# Side-chain preferences of a minibinder against human Mucin-6

A lysine stands at the edge of a hydrophobic patch on human Mucin-6 (MUC6), offering both a charged tip and a long aliphatic stem. Here an 85-residue minibinder meets this site mainly through its β-strands.

Target sequence: GHCSLEGGSFVTTFDARPYRFHGTCTYILLQSPQLPEDGALMAVYDKSGVSHSETSLVAVVYLSRQDKIVISQDEVVTNNGEAKWLPYKTRNITVFRQTSTHLQMATSFGLELVVQLRPIFQAYVTVGPQFRGQTRGLCGNFNGDTTDDFTTSMGIAEGTASLFVDSWRAGNCPAALERETDPCS

Starting binder sequence: SMKRIRVYIEVEGDPEKIEEAALKIEEIAKELGVEVYVFVREEDGKTVVVILVEGDEEKVKEFVERVREILKELGAKVEVEEEEL

Computed backbone of the complex, before any changes:
């Protein structure tokens, strides 16, 4: 299964359903019982320009009971807040530089993450077949049916991306209406 | 040197009331200078709200105490686990 997070806050789910949203929070991309130690993959979005309606991916976070691996647009990789040299290995996870512009997180549990650092910060999530029908979050439920990919955190299938995305919020969101006008006041 | 801890608070109760309280919980986190995530997870067919907080040990412990009181007033069942990092 493949899920992509591309420029302008575009997402394509594991069932190939595309959508776009505008948000400045941390969101759950992927939850699954296949991820050990209550693992989850999260995405952090922020403003990408002078307009509040333009948002883009700024970090991807893999969170479990023991680890919080952050890959951010400043090209720094941390685990639990400590910067790590690449290649970085835990028992089940290896983070390494795939190319001059791409980082990869490979795991023993069927999750692979490729992060494009430049020219635009983007992410590509790959999961093995054991995840089929067992995923939740912004990447959808991976059941082969696009009609219920917008299933909220409460299990309600929505017809619009905005309600679905809002339900998967995991972090305190800056008030979008408080975005400051440029120039400085 | 400052000790950093991570605490998981798992909450069962009326999801709508817990979500409403999430804004107040996030405000307390900002006040105390701790990092917080509030999100939903499914456990054994039940929807559970998870509050994950991390930061300075003394501030996190204060956060947990204040949040327990809020959740108790909502009638929510609360389970708390500290993680060693």
């Amino acid at each position: 299964g493949h899920c992509s997070l591309e420029g302008g806050s575009f997402v394509t789910t594991f069932d190939a359903r595309p959508y776009r949203f505008h948000g400045t929070c941390t969101y759950i991309l992927l939850q699954s019982p296949q991820l050990p130690e209550d693992g989850a993959l999260m995405a952090v979005y922020d403003k990408s320009g002078v307009s509040h309606s333009e948002t883009s991916l700024v970090a991807v976070v893999y969170l479990s009971r023991q680890d919080k691996i952050v890959i951010s647009q400043d090209e720094v990789v941390t685990n639990n807040g400590e910067a790590k040299w690449l290649p970085y290995k835990t028992r089940n996870i290896t983070v390494f530089r795939q190319t001059s512009t791409h980082l990869q997180m490979a795991t023993s549990f069927g999750l692979e993450l490729v992060v494009q650092l430049r020219p635009i910060f983007q992410a590509y999530v790959t999961v093995g077949p054991q995840f089929r029908g067992q995923t939740r979050g912004l990447c959808g439920n991976f059941n082969g049916d696009t009609t219920d990919d917008f299933t909220t955190s409460m299990g309600i299938a929505e017809g619009t991306a905005s309600l679905f995305v809002d339900s998967w919020r995991a972090g305190n969101c800056p008030a979008a209406l408080e975005r400051e006008t440029d120039p400085c006041s | 040197s400052m000790k950093r801890i991570r605490v998981y608070i798992e909450v069962e109760g009326d999801p709508e009331k817990i979500e409403e309280a999430a804004l107040k919980i996030e405000e307390i986190a900002k006040e105390l200078g701790v990092e917080v995530y509030v999100f939903v997870r499914e456990e054994d067919g039940k929807t559970v709200v998870v509050i994950l907080v991390e930061g300075d040990e003394e501030k996190v412990k204060e956060f947990v105490e204040r949040v327990r009181e809020i959740l108790k007033e909502l009638g929510a069942k609360v389970e708390v686990e500290e993680e060693e990092l």

All structures and binding outcomes are computed, not measured. Each mutant is compared with its template, the best design up to that point, and substitutions always refer to the binder.

## 1. V40I+V64A

Binder V40, in strand 2, rests against target S153 and hydrogen-bonds through its backbone to target Q31; binder V64, in helix 2, makes no lasting contact. The mutant is a far poorer predicted binder. I40 keeps both contacts and adds a backbone bond to target R136, so its contacts do not explain the decline.

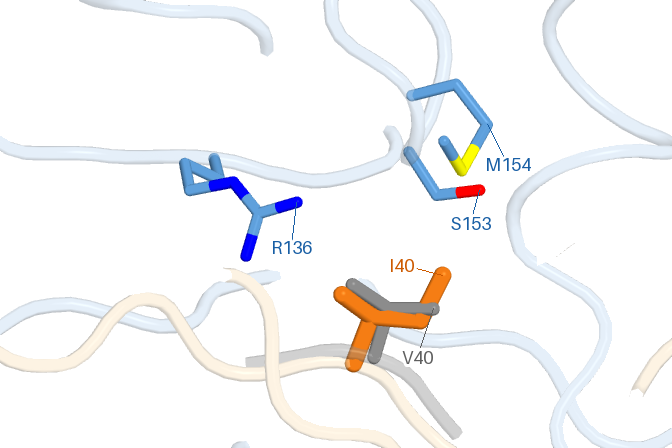
V40I beside target R136, S153 and M154, with the old side chain gray, the new one orange and target residues blue. The close-ups each come from a single predicted structure, whose polar contacts are dashed; the discussion ignores those that don't recur across predictions.

## 2. L23Y+Y37F

Binder L23, in helix 1, has no regular partner, while Y37, in strand 2, lies against target T26, M42 and A170. The modelled interaction gets much weaker. Y23 only grazes the target, and F37 exchanges target M42 for K68. Either substitution could be responsible.

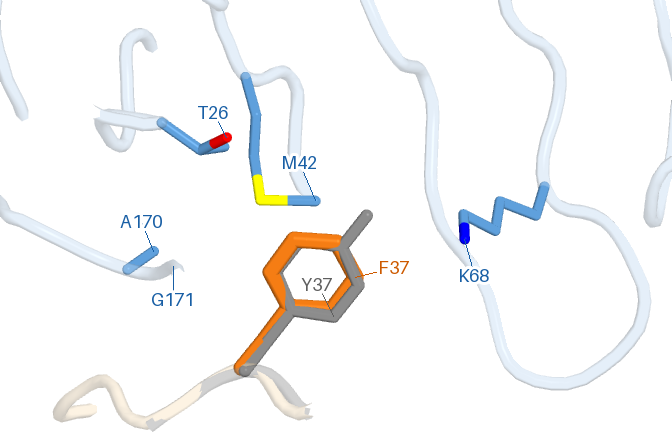
Y37F among target T26, M42, K68 and A170.

## 3. Y37F+E54Y

The ring over target T26, M42 and A170 again loses its hydroxyl, and tyrosine replaces the strand 3 glutamate paired with target K68. The combination is expected to reduce affinity. Both new rings touch K68, but this packing may not repay the lost salt bridge.

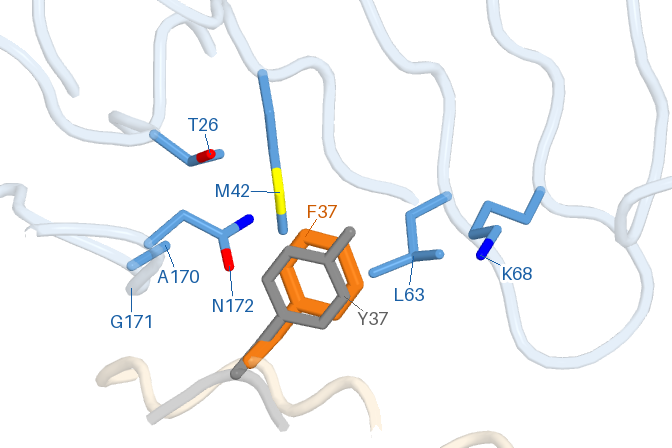
Y37F near target T26, M42, L63 and K68.

## 4. Y37F+V50T

The same substitution on the hydrophobic patch accompanies one at binder V50, a strand 3 residue without persistent target contact. This mutant is expected to be a weaker binder. F37 retains the tyrosine's neighbours and adds target K68, so the cost may lie in the missing hydroxyl or in a polar threonine unsettling the fold.

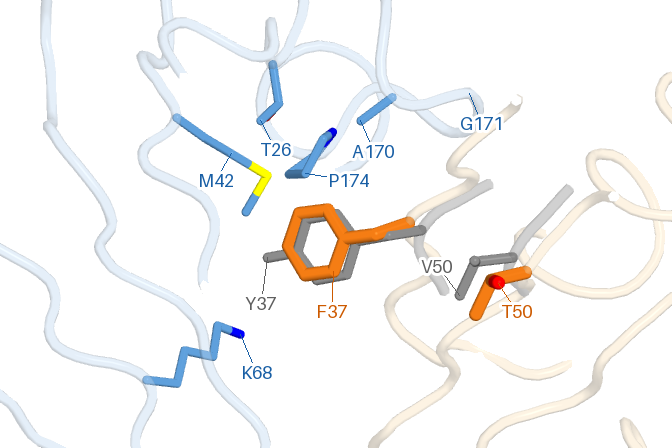
Y37F+V50T with target T26, M42, K68 and A170.

## 5. F39Y+T47L

Binder F39, in strand 2, sits against target I28 and A170, and T47, in strand 3, meets target M154. The pair is predicted to boost binding slightly and becomes the template. Both positions keep their partners, while binder R41 gains a salt bridge to target D38. Leucine plausibly suits the nonpolar methionine better, although its effect is not isolated.

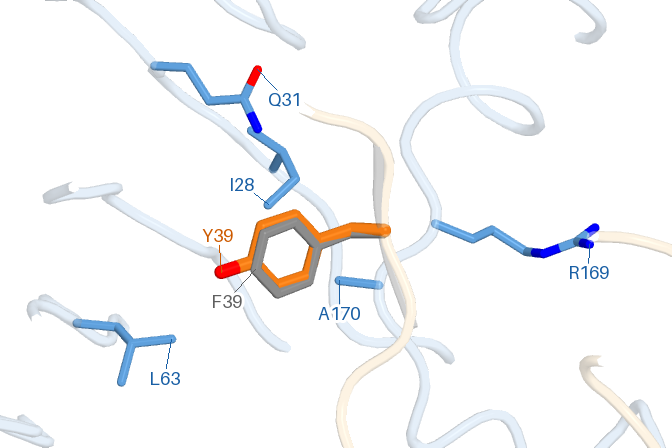
F39Y beside target I28 and A170.

## 6. K30V+V40N+E42W

Binder K30, in helix 1, has no stable target partner; along strand 2, V40 contacts target Q31 and S153, and E42 leans on target R136. These substitutions are predicted to diminish binding sharply. W42 still meets R136, but N40 loses the S153 packing. Asparagine favors strands less than valine does and may loosen this segment.

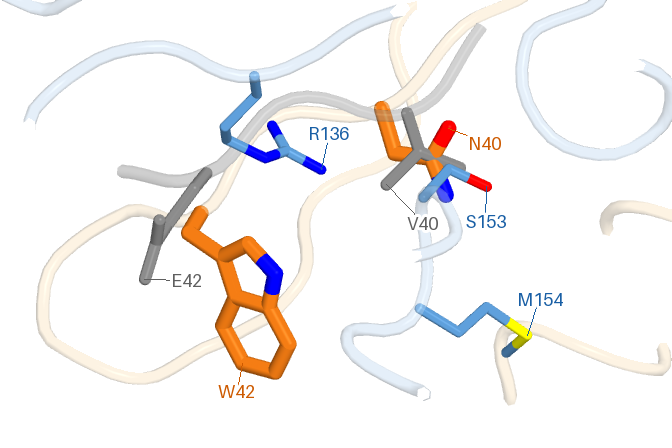
V40N+E42W with target R136, S153 and M154.

## 7. Y37L+Y39F+L47T

In the template, Y37 touches target T26, M42, K68 and A170. Leucine replaces it, and the residues facing target I28 and M154 revert. Predicted affinity is essentially unchanged, and the template stays. L37 keeps all but K68, while F39 extends to target M42 and L63, suggesting that an aliphatic residue can share the patch with a neighbouring ring.

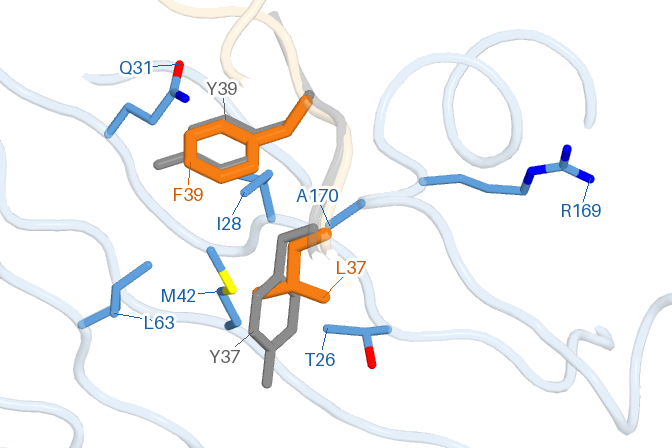
Y37L+Y39F over target T26, I28, M42, L63 and A170.

## 8. Y37F+L47T

Binder Y37, on the hydrophobic patch, becomes phenylalanine, and L47, against target M154, returns to threonine. The result is a poorer predicted binder. T47 still reaches M154, but F37 loses target K68 and A170. Reduced nonpolar packing at either position could account for this.

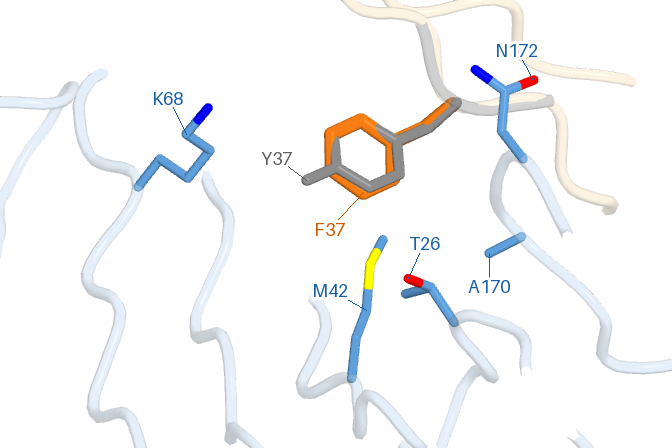
Y37F alongside target T26, M42, K68 and A170.

## 9. E19L+Y37F+Y39F

Binder E19, in helix 1, only brushes target M154, while the two tyrosines span target T26, I28, M42, K68 and A170. The mutant is expected to be a stronger binder and is carried forward. L19 remains marginal, F37 loses K68 and F39 keeps its partners, so contacts offer little explanation. Removing a charge near M154 may help.

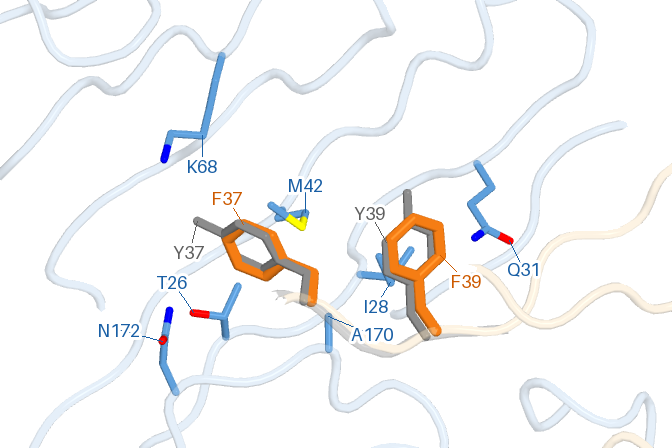
Y37F+Y39F with target T26, I28, M42 and A170.

## 10. E26Y+F39Y+E43R

Binder E26, in helix 1, pairs with target R169; F39 touches target I28 and A170; and E43, in strand 2, lies near the like-charged target D38. The modelled interaction holds steady, and the template is retained. R43 now pairs with D38 and Y26 lies against target G171 and N172, but lost salt bridges to target R169 and R65 may cancel these gains.

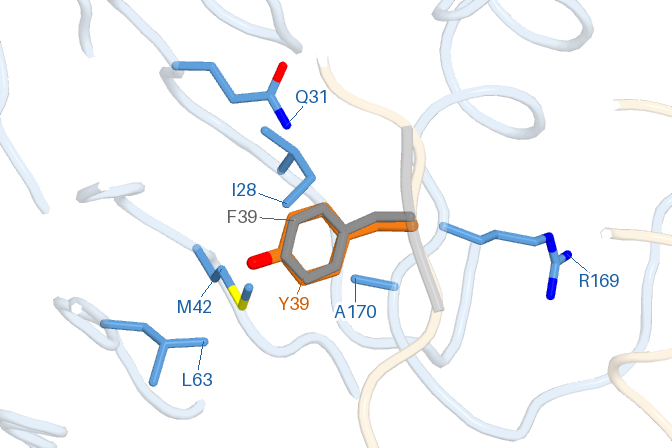
F39Y near target I28, M42 and A170.

## 11. E26Y+F39Y

Tyrosines again replace the binder residues facing target R169 and I28, this time with E43 intact. Expected affinity stays about level, and neither is adopted. Y26 again trades a salt bridge for packing against target G171 and N172, apparently an even exchange. Comparison with the previous mutant suggests that E43R adds little.

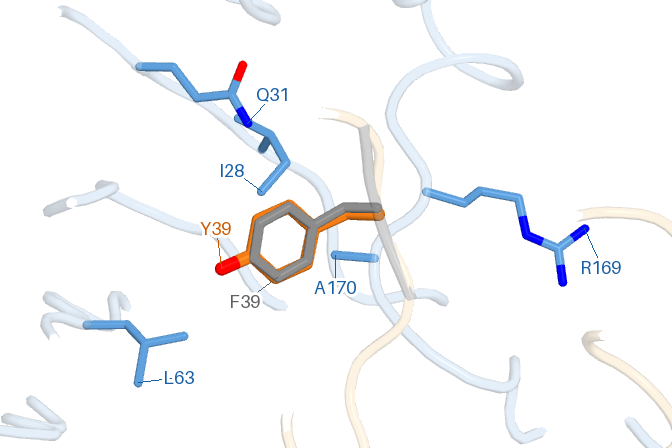
F39Y with target I28, R169 and A170.

## 12. R6A+E81Y

Binder R6, in strand 1, hydrogen-bonds to target N80, and E81, in strand 4, forms a salt bridge with target R65. Replacing both is expected to reduce affinity greatly. A6 loses contact, Y81 merely rests on R65, and the backbone bond between binder V38 and target A170 disappears. One or both polar anchors may help hold the sheet in position.

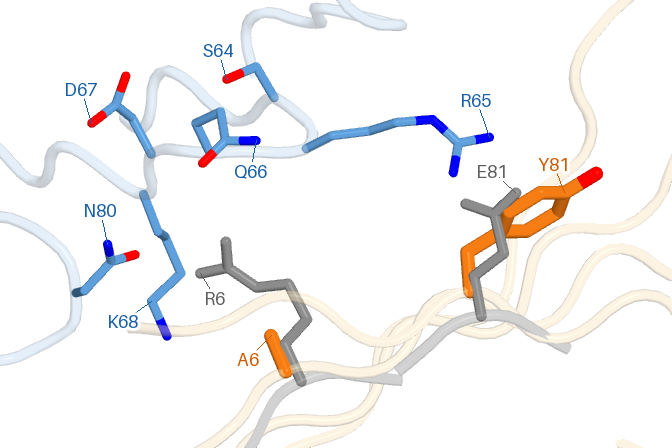
R6A+E81Y around target S64, R65 and N80.

## 13. F37Y+L52W

Binder F37 covers target T26, M42 and A170, and L52, in strand 3, touches target L63. The modelled interaction gets stronger, making this the template. Both new rings contact target L63 and K68, and Y37 hydrogen-bonds to K68, although binder E54 loses its salt bridge there. The rings probably enclose the lysine's stem together; their contributions cannot be separated.

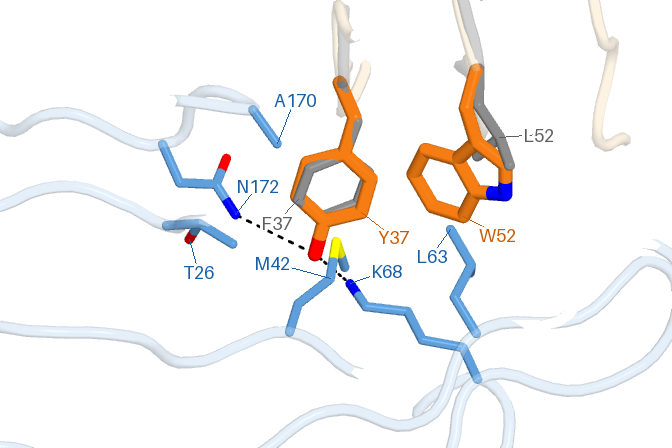
F37Y+L52W among target T26, M42, L63 and K68.

## 14. Y37H

Binder Y37 now packs across target T26, M42, L63, K68 and A170. Histidine in its place is predicted to diminish binding and is not kept. H37 hydrogen-bonds to K68 and the A170 backbone but loses the packing, which suggests that polar bonds cannot replace hydrophobic coverage here.

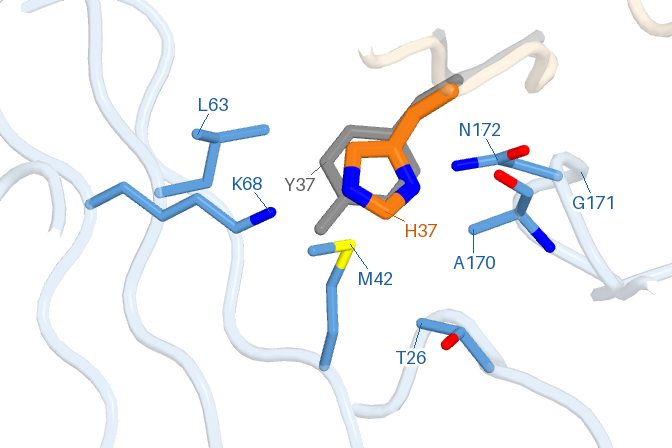
Y37H beside target T26, M42, K68 and A170.

## What the target asks of a binder

The best design is mutant 13, which differs from the start by E19L+T47L+L52W. It is a far better predicted binder than the starting design, with a confidently modelled interface.

Final sequence: SMKRIRVYIEVEGDPEKILEAALKIEEIAKELGVEVYVFVREEDGKLVVVIWVEGDEEKVKEFVERVREILKELGAKVEVEEEEL

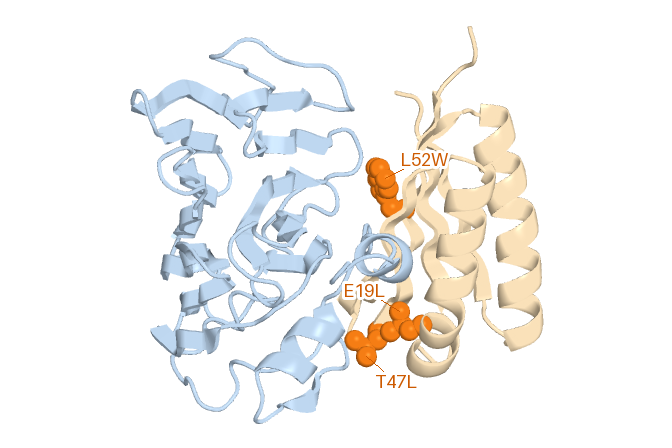
The final complex, with the target pale blue, the binder pale orange and the side chains of E19L+T47L+L52W as orange spheres.

The predictions favor a binder whose strand 2 hydrogen-bonds to target A170 and Q31 through the backbones of V38 and V40, while hydrophobic side chains at 37 and 39 cover target T26, I28 and M42. Tyrosine at 37 with tryptophan at 52 does best around target L63 and K68; position 39 accepts phenylalanine or tyrosine. Leucines at 19 and 47, near target M154, accompany predicted gains, though neither is tested alone. At the rim, binder R6 bonds to target N80, and binder E10, E81 and E83 pair with target R65.

The predictions disfavor histidine at 37, and phenylalanine there fares poorly in most combinations. With less certainty about the individual causes, they also argue against replacing V40 or giving up R6 and E81 together.